Interviewer: The target is an HTH HARE-type domain-containing protein from Nocardioides, possibly just one domain of it, and the binder is an 83-residue minibinder.

Target sequence: MPMPPPNPTTDGRSDPQTRHEVQQVVRALREEGPAPVTRLEEVLGARFWDDGRFEHAVAVALTEGLVRRGTDGALASS

Starting binder: SDEELIKELIREFESEGFPKYLRRAFREYLDLLESGDFKGFEKFRDFLERPAKYDLSDEEFKKFMKLHRKVEKLFEKLKKKQD

A model of the two together, with the target as the first chain:
């Protein structure tokens, strides 16, 4: 059985910090209901996160289908 | 002194090992309190609770809220002096 190749973590989607941050995003939307990104930034304290972490977590959540964007642009948990 | 109480809260908060971004947020709220910007403090008071709620385990959140209540007690004391 071939071993999977070593996979650099440059995309960041599978590392534990990204997984935790994605769960923060999903949990916030579940509790708050559908919300624009600016509201999500407020409730998660995104301005205090390291640069790019919040945006990356949202992007991963959308790519994986854990979060969706409605027609009005608001985010919601799937 | 009030300054010493704030320093003690910072030390206690730092000793609990909360995530770095929550430590940054907590320091900002204590700075607002120390500078007397009570309007700014009140605006973000409940806001700080939400990031902790969505991040921390139940046990960690209880520890966080214990410290948060101490900060609120200090705020009430300082607000009363301002009157």
């Amino acid at each position: 059985m071939p071993m999977p190749p070593p996979n650099p973590t440059t995309d960041g989607r599978s590392d534990p910090q990204t997984r935790h941050e994605v769960q923060q995003v999903v949990r916030a939307l579940r509790e708050e209901g559908p919300a624009p990104v600016t509201r999500l930034e407020e409730v998660l304290g995104a301005r205090f996160w390291d640069d790019g972490r919040f945006e990356h977590a949202v992007a991963v959540a959308l790519t994986e289908g854990l979060v969706r964007r409605g027609t009005d642009g608001a985010l919601a948990s799937s | 002194s009030d300054e010493e109480l704030i320093k003690e809260l910072i030390r206690e908060f730092e000793s609990e090992g909360f995530p770095k971004y929550l430590r940054r947020a907590f320091r900002e709220y204590l700075d607002l309190l120390e500078s007397g910007d009570f309007k700014g403090f009140e605006k973000f008071r409940d806001f700080l609770e939400r990031p902790a709620k969505y991040d921390l385990s139940d046990e960690e959140f209880k520890k966080f809220m214990k410290l948060h209540r101490k900060v609120e007690k200090l705020f009430e004391k300082l607000k009363k002096k301002q009157d």

What is the site like?

Designer: It is mostly helical, with hydrophobic V43, L44, F48 and W49 alongside polar H20 and Q24 and charged R27, E31, E32, E42, R47 and D50. The binder meets it with helices 2 and 3. All structures and binding changes here come from computation, not lab measurement.

Interviewer: Rank the binder variant R24→K/F47→M/Y54→F against the running best, for now the starting design. Which binds more strongly?

Designer: The starting design is predicted to, by far. Its R24 hydrogen-bonds to the backbone of target F48 and pairs with target D50, its F47 rests against target E42 and G45, and its Y54 hydrogen-bonds to target E32. Phenylalanine lacks the hydroxyl for that last bond, but the variant has no reliable pose to show which swap matters.

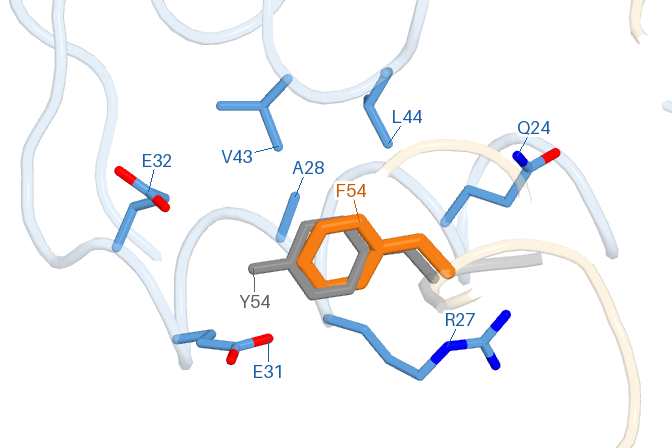
Y54→F near target R27, E32 and L44, with the old side chain gray, the new one orange and target residues blue. These views use one predicted model apiece and draw its polar contacts as dashes; a bond that most other predictions lack is treated as absent in the text.

Interviewer: Choose a label for R24→E/P51→T/D55→E: beneficial, detrimental or neutral.

Designer: Strongly detrimental, in the prediction, and the placement becomes uncertain. Binder P51 originally touches target V43 and L44, while binder D55 hydrogen-bonds to target H20. Those fits may suffer, and glutamate at binder 24 could repel target D50, the arginine's partner.

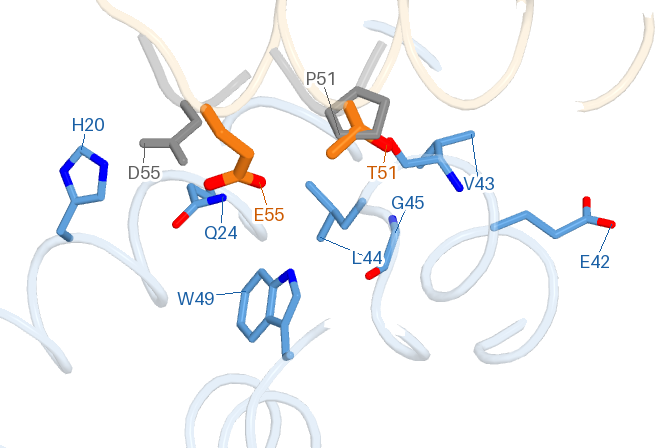
D55→E and P51→T laid onto the earlier design's pose, near target H20, Q24, V43 and L44.

Interviewer: If R24→A/Y54→F/D55→E were the only difference from the running best, would binding stay the same?

Designer: No, predicted binding drops sharply, with no dependable pose. Alanine cannot make binder R24's salt bridge, binder 54 again loses its hydroxyl, and the acid at binder 55 lengthens beside target H20. Any of these could contribute.

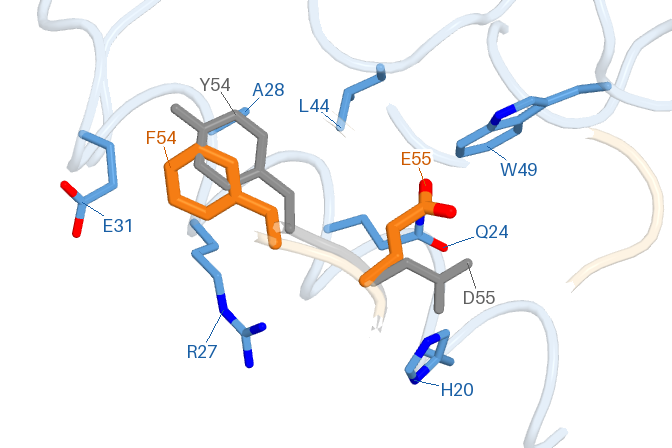
Y54→F and D55→E laid onto the earlier design's pose, near target H20, Q24 and R27.

Interviewer: Does K20→E/R50→N/Y54→S bind less well than the running best?

Designer: Yes, far less well, the prediction says, and it finds no convincing placement. Binder K20 and R50 form salt bridges with target D50 and E32, which neither replacement can keep. Serine is also too small to span target R27, A28, V43 and L44 as binder Y54 does.

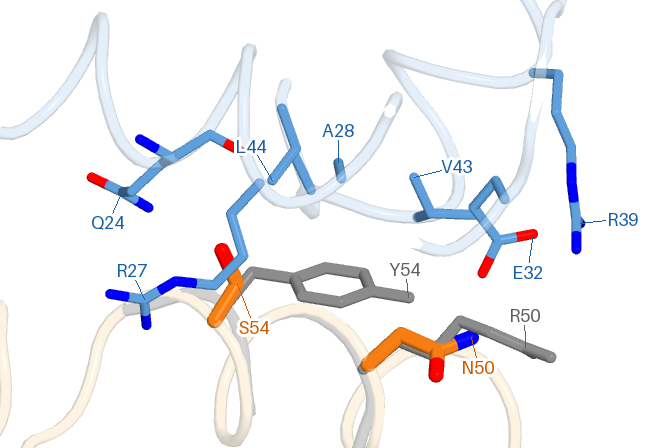
Y54→S and R50→N laid onto the earlier design's pose, near target R27, E32 and V43.

Interviewer: Describe the binding consequence of F47→H/R50→P/D55→N.

Designer: Decline, and a large predicted one. The pose is too uncertain to read. Proline removes binder R50's charge pairing with target E32 and may distort helix 3, though the swaps facing target E42 and H20 could matter too.

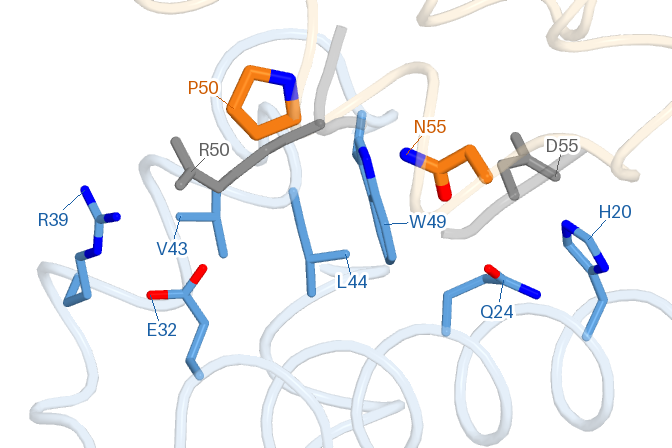
D55→N and R50→P, with target H20, Q24, E32 and V43.

Interviewer: I'm tempted to drop R24→I/F47→Y/Y54→M. Would I miss a better binder?

Designer: No, drop it; expected binding falls steeply, and no clear pose emerges. Isoleucine and methionine are hydrophobic, so they plausibly cannot replace the polar bonds from binder R24 to target D50 and from binder Y54 to target E32. The added hydroxyl at binder 47 can't be judged separately.

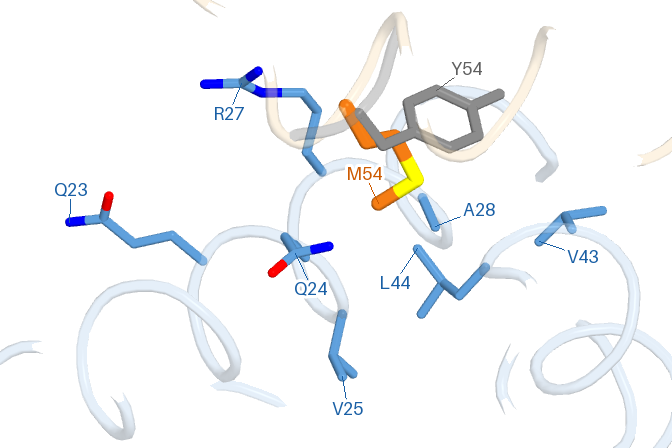
Y54→M laid onto the earlier design's pose, near target R27, A28, V43 and L44.

Interviewer: Which ranks higher, Y21→F/R24→G/L56→V or the running best?

Designer: The running best, by a wide predicted margin, with the variant's position unresolved. Binder Y21 loses the hydroxyl that can bond to target Q24, and binder L56, in a loop, only grazes target R27 to begin with. Glycine may cost more, since it erases binder R24's side chain and tends to loosen helices.

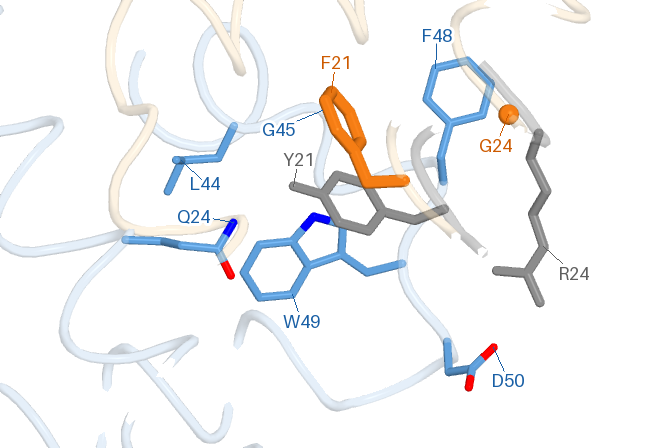
Y21→F and R24→G laid onto the earlier design's pose, near target Q24, F48, W49 and D50.

Interviewer: Is E28→Y/F47→K/D55→A beneficial, detrimental or neutral?

Designer: Beneficial, by prediction, and it becomes the running best. Binder K47 forms a salt bridge with target E42, where phenylalanine only leaned on it. Binder Y28 gives up the salt bridge to target R47 but still lies against target F48. Binder A55 keeps the backbone hydrogen bond to target H20 while losing the side-chain one. The new charge pair may help, but the swaps share the credit.

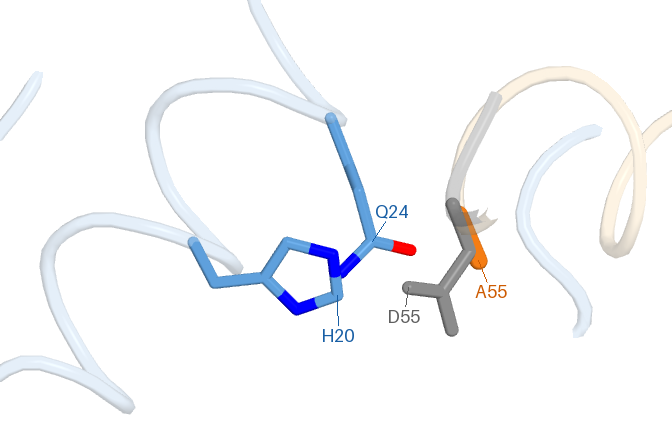
D55→A, with target H20 and Q24.

Interviewer: Would binding stay the same with E14→K/D46→P added to that new running best?

Designer: No, it is predicted to fall a long way. Neither binder position steadily touches the target, before or after, so contacts don't explain it. Proline might disturb helix 3 just ahead of binder K47, R50 and P51.

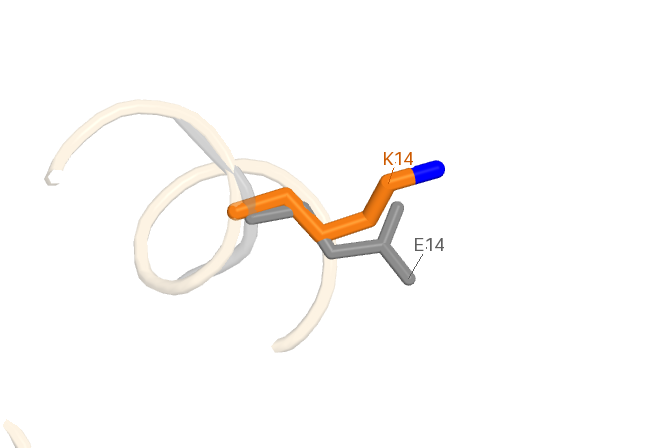
E14→K, with no target residue close enough to be drawn.

Interviewer: Does A25→V/P51→N/K53→R bind less well?

Designer: Yes, much less well in the model, which cannot settle on a pose. Binder A25 touches target F48, binder P51 fits against target V43, L44 and G45, and binder K53 has a backbone hydrogen bond to target R27. Polar asparagine may suit proline's hydrophobic patch poorly, and branched valine is less comfortable in a helix than alanine.

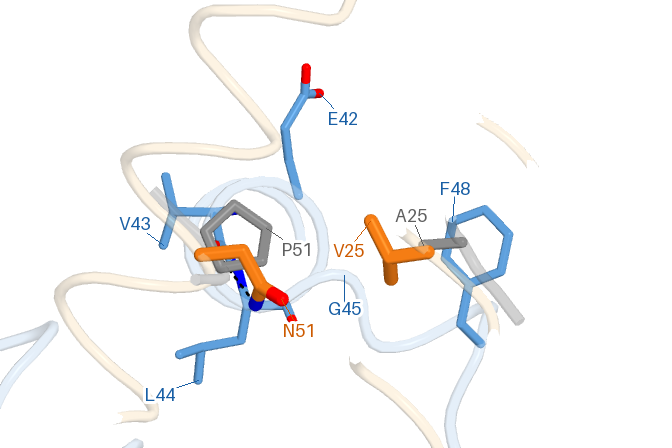
P51→N and A25→V, with target V43, L44, G45 and F48.

Interviewer: What follows from R24→Q/F44→A/P51→Q?

Designer: Decline, predicted to be large. Binder Q24 still touches target F48 but loses the bond to its backbone and the salt bridge to target D50. Binder A44 no longer reaches target F48, and binder Q51 keeps target L44 and G45 but loses V43. Binder R50 also parts from target E32. A new hydrogen bond from binder Y21 to target H20 apparently can't compensate.

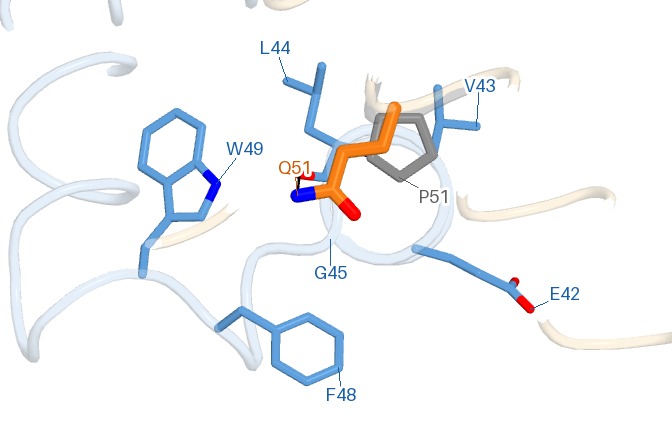
P51→Q, with target V43, L44 and G45.

Interviewer: Would dropping I6→S/Y21→S mean missing a better binder?

Designer: Yes, keep it; predicted binding improves, making this the running best. Binder S21 loses tyrosine's contact with target Q24, hydrogen bond included, but still touches target F48 and W49. Binder K53 gains a salt bridge to target E31, so perhaps the smaller residue lets the helices settle differently. Binder 6, in helix 1, has no lasting target contact either way, yet an indirect contribution remains possible.

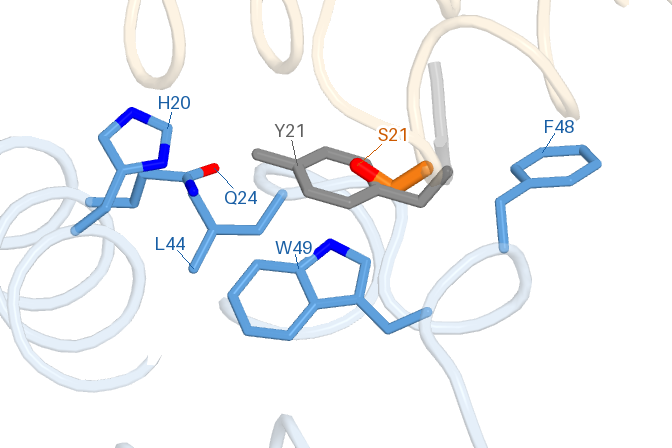
Y21→S, with target Q24, F48 and W49.

Interviewer: Rank F44→R/A55→M against that running best.

Designer: The running best is predicted to be far stronger. Binder 44 trades aromatic contact with target F48 for a positive charge near target R47, a likely repulsion. Binder M55 reaches target L44 and W49 as well as Q24, but loses the backbone bond to target H20. The salt bridge from binder K53 to target E31 goes too.

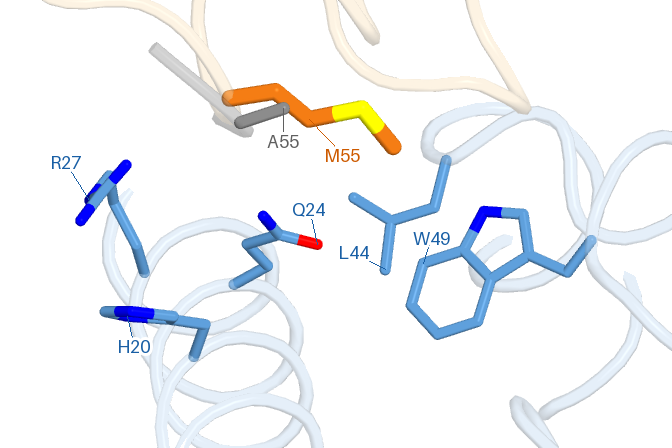
A55→M, with target H20, Q24, L44 and W49.

Interviewer: Which label fits S21→W/F44→W/K53→Y?

Designer: Detrimental, according to the prediction. Binder W21 touches target F48 and W49, as serine does, and binder Y53 replaces the salt bridge with hydrogen bonds to target R27 and E31. Binder L48 gains contact with target F48, but binder W44, R24 and Y28 lose it, and binder K20 separates from target D50. The bulky rings may push helix 2 out of place.

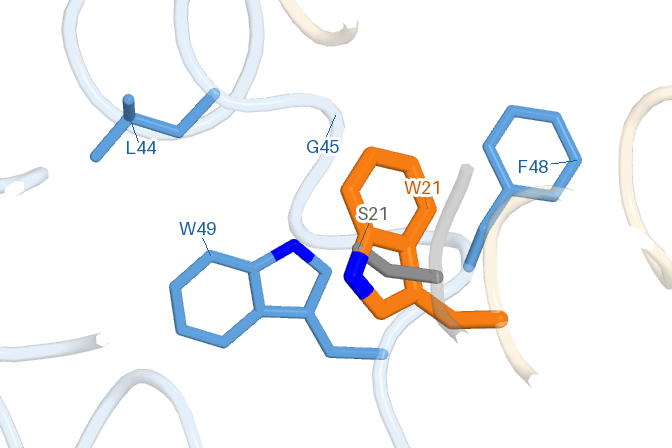
S21→W, with target L44, F48 and W49.

Interviewer: If K47→F/A55→D/R69→K were the only difference, would binding hold?

Designer: No, the model shows a large decrease and no trustworthy pose. Restoring the starting residues at binder 47 and 55 removes the lysine that pairs with target E42 and returns an acid beside target H20 and Q24. Binder R69, in helix 4, has no stable target contact, so the reversions are likelier causes, though neither is isolated.

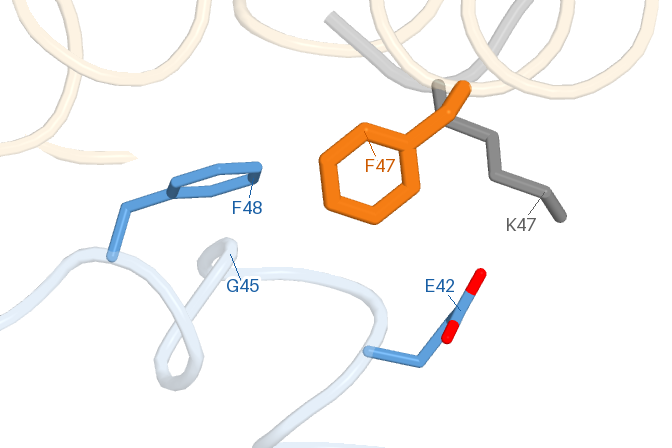
K47→F laid onto the earlier design's pose, near target E42, G45 and F48.

Interviewer: Does A25→M/D83→Q bind less well than the running best?

Designer: No, about as well by prediction, so the running best stays. Binder M25 touches target F48 just as alanine does, suggesting room for a flexible side chain but no reward. Binder 83, at the chain's end, makes no steady contact in either form.

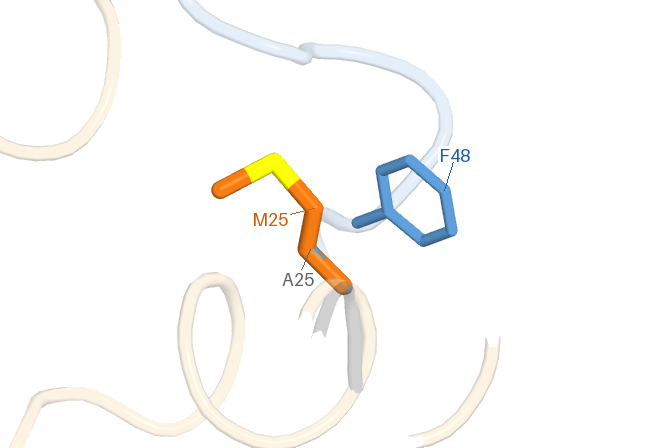
A25→M, with target F48.

Interviewer: Which design is best overall?

Designer: The one carrying I6→S/Y21→S/E28→Y/F47→K/D55→A. It is predicted to bind far better than the start, with a confidently modelled interface.

Final binder: SDEELSKELIREFESEGFPKSLRRAFRYYLDLLESGDFKGFEKFRDKLERPAKYALSDEEFKKFMKLHRKVEKLFEKLKKKQD

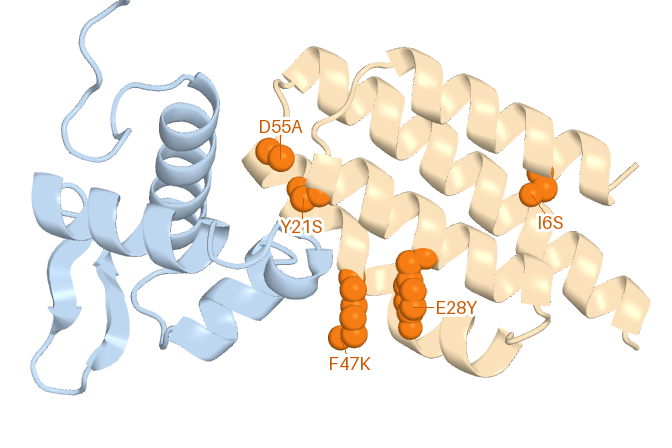
The whole final complex, with the target pale blue, the binder pale orange and side chains that differ from the start as orange spheres.

Interviewer: So what does this target want from a binder?

Designer: The predictions favor positive side chains facing its acids: binder K20 and R24 at target D50, binder K47 at target E42, binder R50 at target E32 and binder K53 at target E31. They favor surrounding target F48 with binder S21, R24, A25, Y28 and F44, with methionine tolerated at 25. Binder P51 covers target V43, L44 and G45, while binder Y54 offers both a broad ring and a hydrogen bond to target E32. Small residues appear to suit binder 21 and 55.

They disfavor replacing binder R24, F44, R50, P51 or Y54, putting new prolines in helix 3, placing a positive charge near target R47, and having an acid or a long side chain at binder 55. Every swap came with others, so these preferences are inferred from combinations.